The target is a YbaB/EbfC family DNA-binding protein from Streptomyces.

Target sequence: MAEPLEKRLEKAMAELEAVQEAVARTERELREASFAVVSSDRAVRVTVGSQGELAGIEFLEKKYRDMSAQELAASVLEAAKDARLKMNRHVMRAMAPFTEPSADVPELKGFEVDWEKIFGPEVLREDDDRPDQGRAVPVWRDALGEDGED

Starting binder sequence: MKKKKESEEEEALMEIIMLHFKQLLRIIKFLFRRASSNSGGGSDGSSEDEREEVIEEFEEKFEKAFKKL

Backbone model:
Amino acid sequence: MAEPLEKRLEKAMAELEAVQEAVARTERELREASFAVVSSDRAVRVTVGSQGELAGIEFLEKKYRDMSAQELAASVLEAAKDARLKMNRHVMRAMAPFTEPSADVPELKGFEVDWEKIFGPEVLREDDDRPDQGRAVPVWRDALGEDGED
Amino acid sequence: MKKKKESEEEEALMEIIMLHFKQLLRIIKFLFRRASSNSGGGSDGSSEDEREEVIEEFEEKFEKAFKKL
């Protein structure tokens, strides 16, 4: 359907402004996001911030008493790696809509992002079957619906 | 002369399209920055090559899309 140029211009401007605002808001929320993950042996809960920094380590049920230093370190590293993967997946899910083409303004085309090249192949795997997602600690963990929806 | 308003509207639309593609490029750069930070910072060299490849692909797609307009 061919629309008058003035109407198309109005739609394009409104879309651009809405996306710019939404992207800025999303970037802010992602900057403050965190993930907490429990290690597979359930000995530790590790929290990483938005830059992958270790923001917290919680030792669970005194399991460390029966672990060598090397075992405990491995559990921390495992949980940190998993938390960073979940953070990357969260960033991908939050930003993916902004890379899609506009339904209302065909001139605002999308870009098919190669997520695997950016974040590595594990970002595209389904969430593992473990239900051991720890609680997010920062004030912004709920801003994007916690990665549930596309 | 009587087409001046339409020409101004076409220029405005093209500017909005260009800003849109610049926003996409900003998003792509943001994604790579976050991926590098969350990986523990250990593989900047290989990540930089992949970043350039994705950016080049985006720029090619943008040029093709803009030329069709």
């Amino acid at each position: 359907m061919a629309e008058p140029l003035e109407k198309r211009l109005e739609k394009a401007m409104a879309e651009l402004e809405a996306v710019q605002e939404a992207v800025a808001r999303t970037e802010r929320e992602l900057r403050e996001a965190s993930f907490a993950v429990v290690s597979s042996d359930r000995a530790v809960r590790v929290t990483v911030g938005s830059q992958g920094e270790l923001a917290g380590i919680e030792f669970l049920e005194k399991k460390y008493r029966d672990m060598s230093a090397q075992e405990l370190a491995a559990s921390v590293l495992e949980a940190a790696k998993d938390a960073r993967l979940k953070m990357n997946r969260h960033v991908m899910r939050a930003m993916a809509p902004f890379t899609e083409p506009s339904a209302d303004v065909p001139e605002l085309k999308g870009f098919e992002v190669d997520w695997e090249k950016i974040f590595g192949p594990e970002v595209l795997r389904e969430d593992d079957d473990r239900p051991d997602q720890g609680r997010a600690v920062p004030v912004w963990r709920d801003a994007l619906g916690e990665d549930g929806e596309d | 002369m009587k087409k001046k308003k339409e020409s101004e509207e076409e220029e405005a639309l093209m500017e909005i399209i260009m800003l849109h593609f610049k926003q996409l490029l900003r998003i792509i750069k943001f994604l790579f920055r976050r991926a590098s930070s969350n990986s523990g910072g250990g593989s900047d060299g290989s990540s930089e090559d992949e970043r350039e490849e994705v950016i080049e692909e985006f720029e090619e797609k943008f040029e093709k899309a803009f030329k069709k307009l």

All structures and binding effects described here were computed, not measured.

## Step 1

Leu13→Phe + Arg26→Tyr + Asn38→Gln + Phe58→Val was predicted to leave binding about the same. In the binder's first helix, Phe13 reached beyond the target's Leu9 to Arg8, Ala12 and Glu107, Tyr26 hydrogen-bonded to target Glu27, and Gln38 kept the bond to target Asn88 but lost one to the Gly52 backbone. In the second helix, Val58 still lay against target Phe111. Gains and losses may have cancelled, and the starting sequence remained the working design.

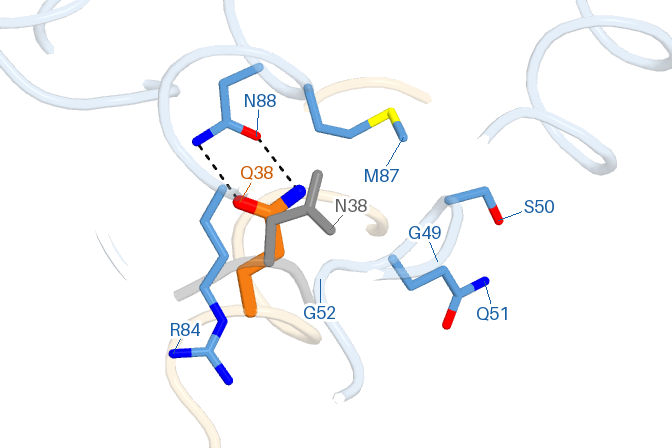
Asn38→Gln near Gln51, Gly52 and Asn88, with the old side chain gray, the new one orange and target residues blue. Only one of the repeated predictions is pictured each time, with dashes for its possible hydrogen bonds; only those that persist from model to model count as bonds in the text.

## Step 2

Glu9→Asp + Ile17→Pro + Glu53→Tyr + Glu57→Asn was predicted to weaken binding sharply. The variant could not be placed reliably on the target, so its contacts are unknown. Ile17 had rested on target Glu107, and Glu53 had formed a salt bridge with target Lys117. A proline well inside the first helix is a likely culprit, since it interrupts backbone hydrogen bonding. The mutations were dropped.

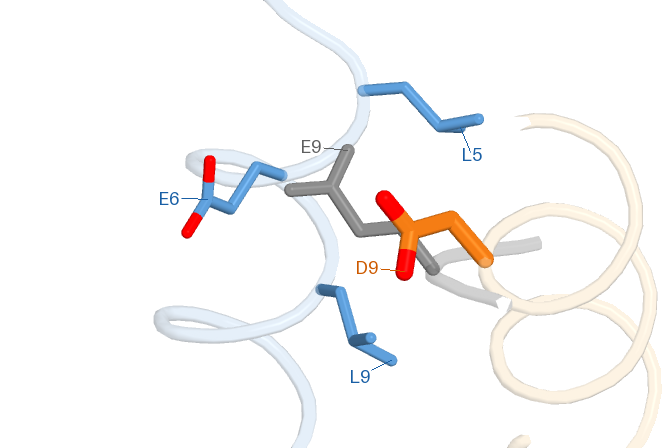
Glu9→Asp beside target Leu5, Glu6 and Leu9.

## Step 3

Ile27→Asn + Ala35→Leu + Ala65→Ser was expected to reduce affinity greatly and was also dropped. Again, no trustworthy complex emerged. Ile27 had sat among the target's Val23, Met95 and Phe98, a greasy setting ill suited to an amide. Ala35 had fitted against target Ile118 and Phe119, where leucine may have lacked room. Ala65 had only grazed the target.

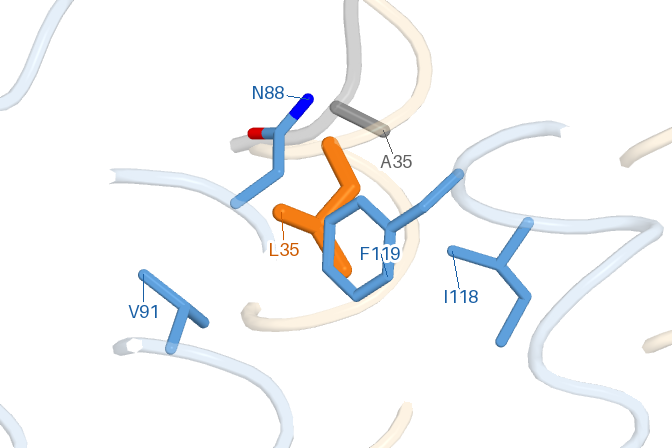
Ala35→Leu near target Asn88, Val91, Ile118 and Phe119, with the variant laid onto the earlier design's pose.

## Step 4

Leu13→Tyr + Phe32→Met + Arg34→Val + Glu50→Lys was predicted to strengthen binding, and this became the working design. Where Leu13 had touched only target Leu9, tyrosine also covered Leu5, Arg8 and Glu107 and hydrogen-bonded to the last two. Val34 traded arginine's bonds to the target backbone at Leu30 and Ser50 for nonpolar contact with Val91. Met32 stayed on target Ile118, while Lys50 drew back from Lys117. Tyrosine's ring and hydroxyl plausibly suited their partly charged surroundings, though the gain belongs to the whole set.

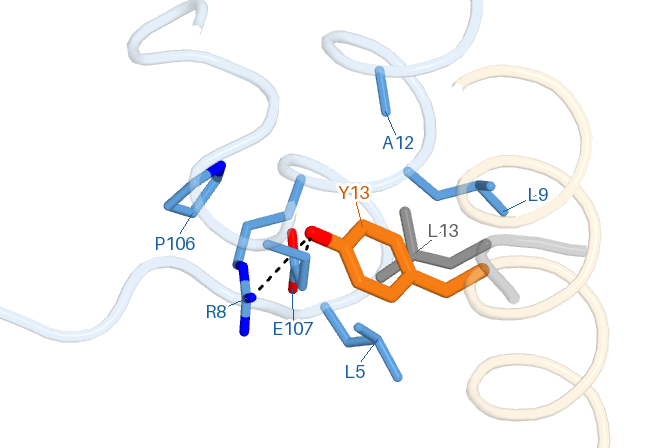
Leu13→Tyr among target Leu5, Arg8, Leu9 and Glu107.

## Step 5

No real change in affinity was expected from Glu9→Pro + Ile17→Ser + Lys50→Tyr + Glu57→Gln. Tyr50 spread across the target's Asp114, Lys117 and Ile118, bonding to the Asp114 backbone, but Gln57 gave up a salt bridge to Lys117. Ser17 hydrogen-bonded to target Glu107 as Tyr13 let go of it. Pro9 still touched target Leu5, and was perhaps tolerated because it lay near the start of the helix. The working design stayed as it was.

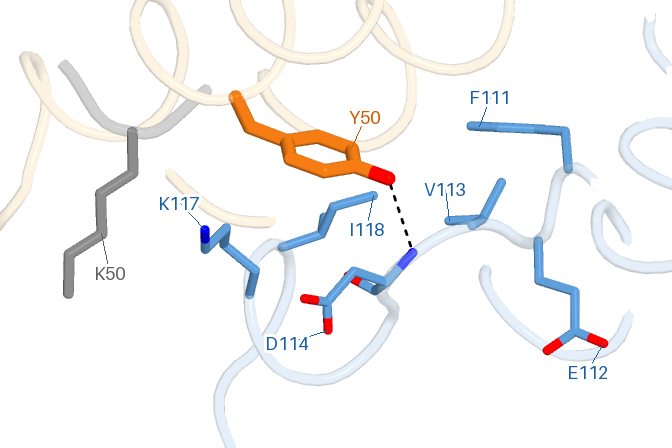
Lys50→Tyr near target Asp114, Lys117 and Ile118, with the old binder laid onto the new pose.

## Step 6

Gln23→Trp + Arg33→Tyr + Asn38→Tyr + Phe62→Leu was predicted to diminish binding severely and was not kept. Trp23 moved from target Gln20 onto Val19, Val23 and Phe98. Tyr33 replaced a like-charge approach to target Arg31 with a hydrogen bond to Gln51, and Leu62 remained on target Phe111. Tyr38, however, lost asparagine's bonds to target Asn88 and the Gly52 backbone. That polar site may need an amide or hydroxyl on a shorter side chain.

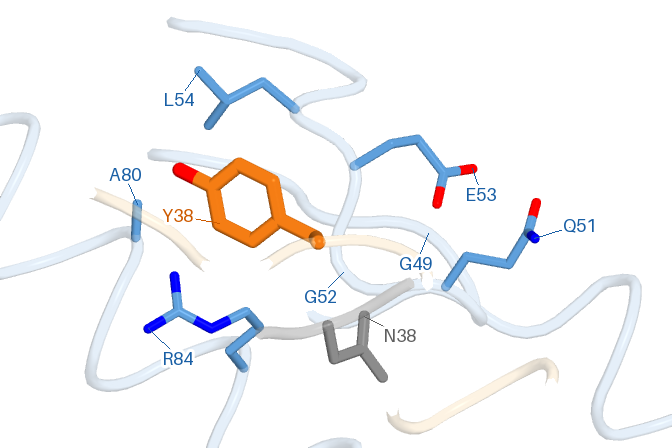
Asn38→Tyr beside target Gln51, Gly52 and Arg84.

## Step 7

Leu19→Tyr + Leu24→Met + Gly40→Asn was predicted to weaken binding, so it was set aside. Tyr19 kept target Leu16 and added Glu17 and a hydrogen bond to Gln20. Met24 stayed on target Thr99, and loop residue 40 remained marginal. Elsewhere, binder Phe21, Ile27 and Asn38 lost touch with target Leu108, Met95 and Arg84, respectively, so a small shift in seating may have outweighed the new bond.

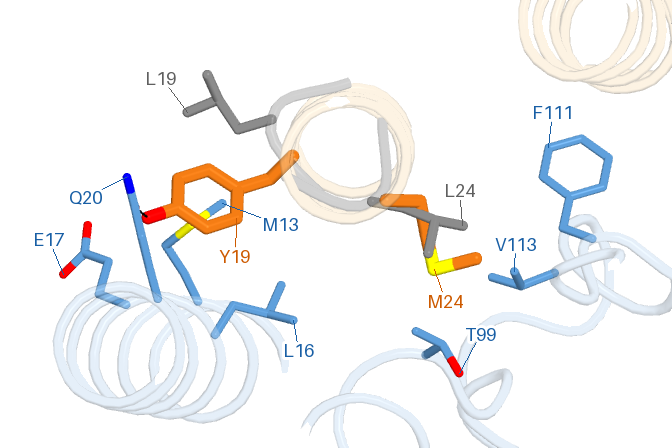
Leu19→Tyr and Leu24→Met with target Leu16, Glu17, Gln20 and Thr99.

## Step 8

A large reduction in affinity was expected for Glu10→Ile + Leu24→Ala + Phe30→Ile + Phe62→Leu, which was discarded. Ile30 held the target's Glu27 and Met95 but no longer reached Leu30. Ile10 came away from target Leu5, Leu62 left Phe111, and Ala24 exchanged Thr99 for Phe111. Trimming several hydrophobic side chains at once probably left the interface underfilled.

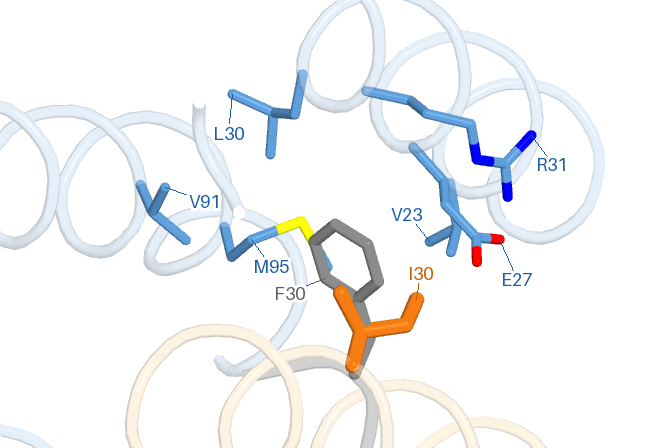
Phe30→Ile near target Glu27, Leu30 and Met95.

## Step 9

Tyr13→Arg + Phe30→Trp + Phe58→Glu was predicted to diminish binding and was not adopted. Arg13 formed a salt bridge with target Glu107 but gave up Leu5 and Arg8. Trp30 kept phenylalanine's partners and added target Val91, while neighboring binder Ile27 lost Met95. Glu58 fell away from target Phe111 and lay near the acidic Glu112 and Asp114. Since valine had been tolerated there, position 58 seemed to need nonpolar character more than a ring.

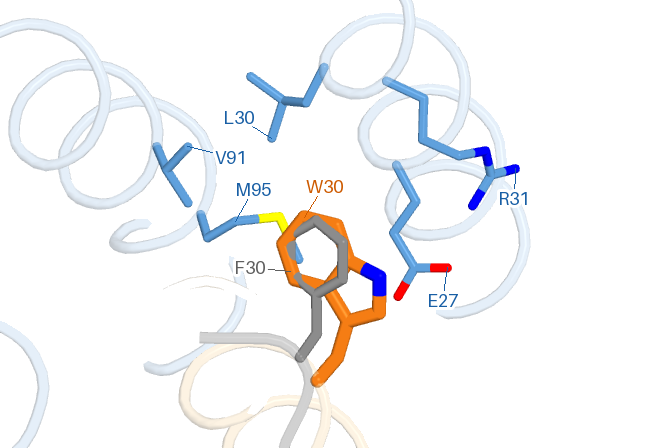
Phe30→Trp among target Glu27, Leu30, Val91 and Met95.

## Step 10

Glu10→Asn + Ala35→Gly + Val54→Thr + Glu57→Arg was expected to reduce affinity, and the working design was retained. Without its methyl group, residue 35 only brushed target Ile118 and Phe119, and glycine also tends to loosen a helix. Asn10 slackened against target Leu5, as did Thr54 against Lys117. The charge reversal at 57 removed a salt bridge to that same lysine. Any of these losses could have contributed.

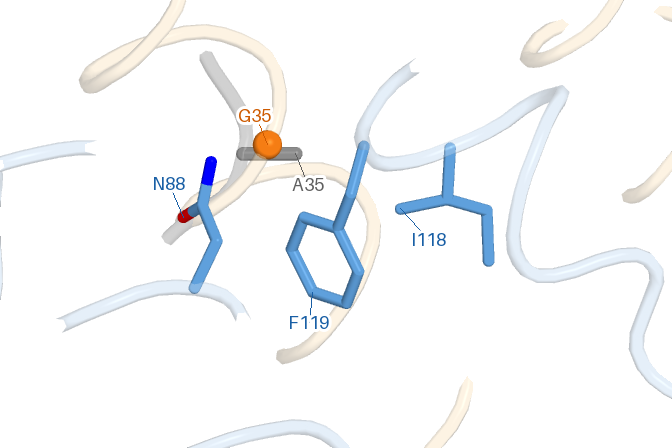
Ala35→Gly facing target Asn88, Ile118 and Phe119.

## Step 11

Leu31→Ser + Ser47→Leu + Lys61→His was predicted to boost binding and was carried forward as the working design. Leu31 had contacted the target's Met95, Trp115, Ile118 and Phe119, whereas serine touched only Phe119. In the second helix, Leu47 made a new contact with target Gly120, and His61 lay on Gly110 and Phe111, with the backbone hydrogen bond moving from Gly110 to Lys109. Binder Ala12, Ile16 and Gln23 also gained contacts along the target's first helix. A smaller residue 31 may have let the binder settle closer, although its own contacts do not explain the gain.

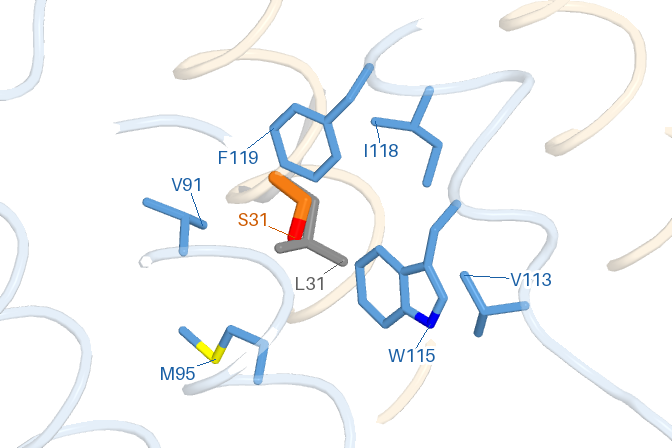
Leu31→Ser near target Met95, Trp115, Ile118 and Phe119.

## Step 12

Ser31→Tyr + Val34→Asn + His61→Val was predicted to weaken binding greatly and was rejected. Tyr31 reached target Val91 and Trp115 as well as Phe119, but Asn34 lost valine's firm contact with Val91. Val61 abandoned the target's Lys109–Phe111 loop, including the backbone bond. Binder Ile16, His20 and Leu24 each lost a partner too, as might happen if the large ring had pushed the helix out of place.

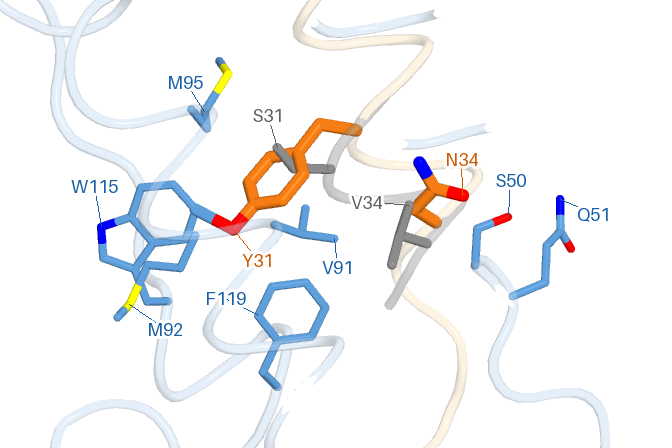
Ser31→Tyr and Val34→Asn with target Gln51, Val91, Trp115 and Phe119.

## Step 13

Glu9→Leu + Gln23→Thr + Asn38→Ser left predicted binding essentially unchanged, and the working design stood. Leu9 kept target Leu5 while removing a like charge near Glu6. Thr23 only skimmed target Val19, Gln20 and Val23, against which glutamine had packed. Ser38 lost the bond to the target's Gly52 backbone but preserved the one to Asn88, as glutamine had in step 1, suggesting that Asn88 was the more important partner.

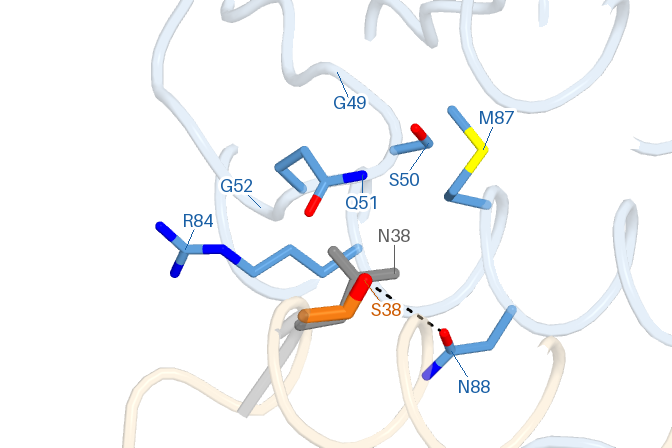
Asn38→Ser near target Gly52, Arg84 and Asn88.

## Step 14

Weaker binding was predicted for Leu19→Tyr + Phe21→His + Met32→Phe, which was not kept. Tyr19 again hydrogen-bonded to target Gln20, and Phe32 sat on Ile118 as methionine had. The more polar His21 lost phenylalanine's hold on target Glu107 and Leu108, while binder Glu10 and Tyr13 slipped off target Leu5. The lost ring contact could explain the result, though tyrosine at 19 had now accompanied a decline twice.

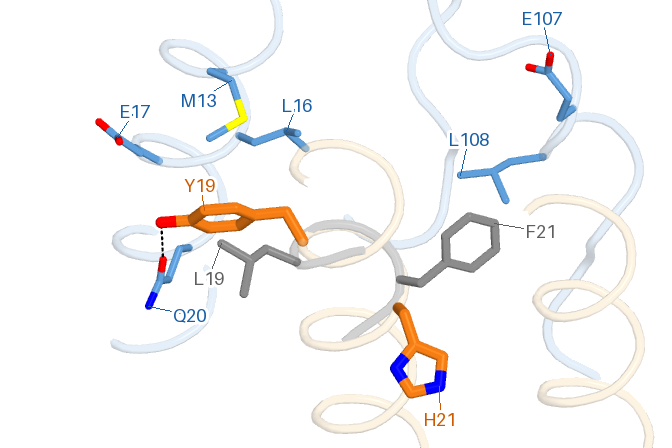
Leu19→Tyr and Phe21→His with target Leu16, Gln20, Glu107 and Leu108.

## Step 15

Ile28→Glu + Ala35→Ser + Lys50→Leu was expected to reduce affinity steeply and was discarded. The target partners changed little: Glu28 still met Phe111 and Val113, Leu50 met Lys117, and Ser35 stayed on Ile118 and Phe119, adding a bond to the Ile118 backbone. The likely cost was stripping water from a carboxylate and a hydroxyl to set them against nonpolar side chains. Binder Arg51 and Val54 also lost their contacts with target Ile118.

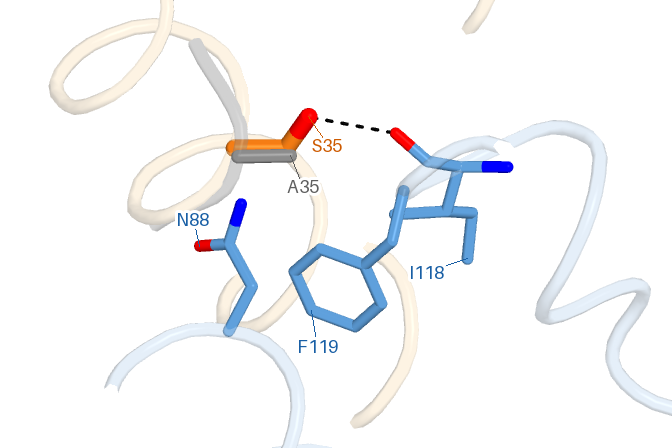
Ala35→Ser against target Asn88, Ile118 and Phe119.

## Step 16

Gln23→Glu + Phe30→Met + Ser31→Gln + Met32→Leu was predicted to diminish binding markedly, leaving the working design in place. Phe30 had spanned the target's Glu27, Leu30, Arg31, Val91 and Met95, but methionine retained only Glu27. Gln31 moved from target Phe119 to Val91 and Met95, putting an amide on a hydrophobic patch. Glu23 lost target Val19 and Val23, while Leu32 kept Ile118. Losing the broad aromatic contact probably mattered, though it was not tested alone.

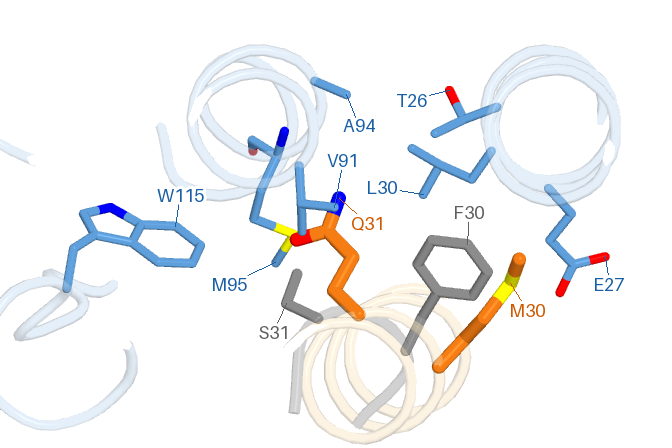
Ser31→Gln and Phe30→Met with target Glu27, Leu30, Val91 and Met95.

## Step 17

Glu10→Arg + Arg26→Met + Val34→Tyr was predicted to weaken binding substantially and was dropped. Arg10 left target Leu5, and binder Tyr13 lost both Leu5 and Arg8. Met26 forfeited the salt bridge to target Glu27, which instead took a hydrogen bond from Tyr34. That tyrosine kept target Val91 and extended to Arg31, Ser50 and Gln51, so it may have been too bulky to fit without disturbing the rest of the helix.

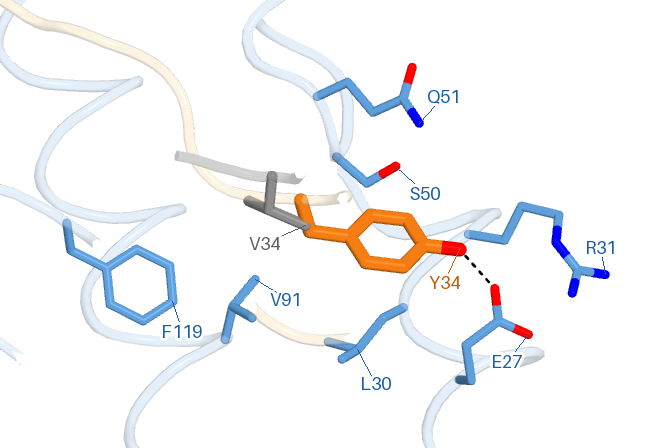
Val34→Tyr among target Glu27, Arg31, Ser50, Gln51 and Val91.

## What the predictions favor

The best design came from step 11 and was predicted to bind far more strongly than the start, with a confidently modelled interface. It carried Leu13→Tyr + Leu31→Ser + Phe32→Met + Arg34→Val + Ser47→Leu + Glu50→Lys + Lys61→His.

Final binder sequence: MKKKKESEEEEAYMEIIMLHFKQLLRIIKFSMRVASSNSGGGSDGSLEDKREEVIEEFEEHFEKAFKKL

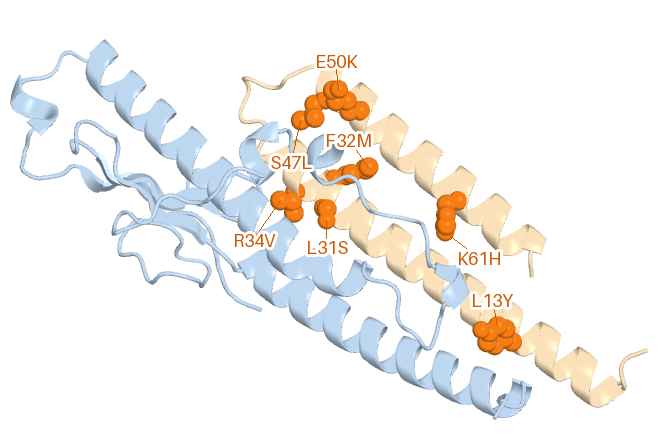
The final complex, with the target pale blue, the binder pale orange and side chains that differ from the start as orange spheres.

Because mutations always came in groups, preferences at single positions remain inferences. The predictions favor a long first helix with a closely fitted, mostly nonpolar face. At one end, binder Tyr13 covers target Leu5, Arg8 and Leu9 and bonds to Glu107, supported by Ile16 on the target's first helix and Phe21 on Leu108. In the middle, binder Ile27 and Phe30 meet target Met95, and Ile28 meets Phe111 and Val113. Further along, compact side chains are favored: binder Ser31, Val34 and Ala35 against the surface formed by target Val91, Ile118 and Phe119.

Polar groups do best at the margins, with binder Arg26 paired to target Glu27 and an amide or small hydroxyl residue at 38 bonded to Asn88. On the second helix, the predictions favor glutamates at 53 and 57 near target Lys117, a nonpolar residue at 58 on Phe111, and His61 reaching the loop backbone. Binder positions 9 and 50 appear more forgiving.

They argue against proline in mid-helix, polar or charged replacements at binder positions 27, 28 and 58, and tyrosine at 19, 31, 34 or 38. Every variant that replaced binder Glu10, Phe30 or Ala35 also lost predicted affinity, and extra hydrogen bonds did not rescue designs whose nonpolar fit had suffered.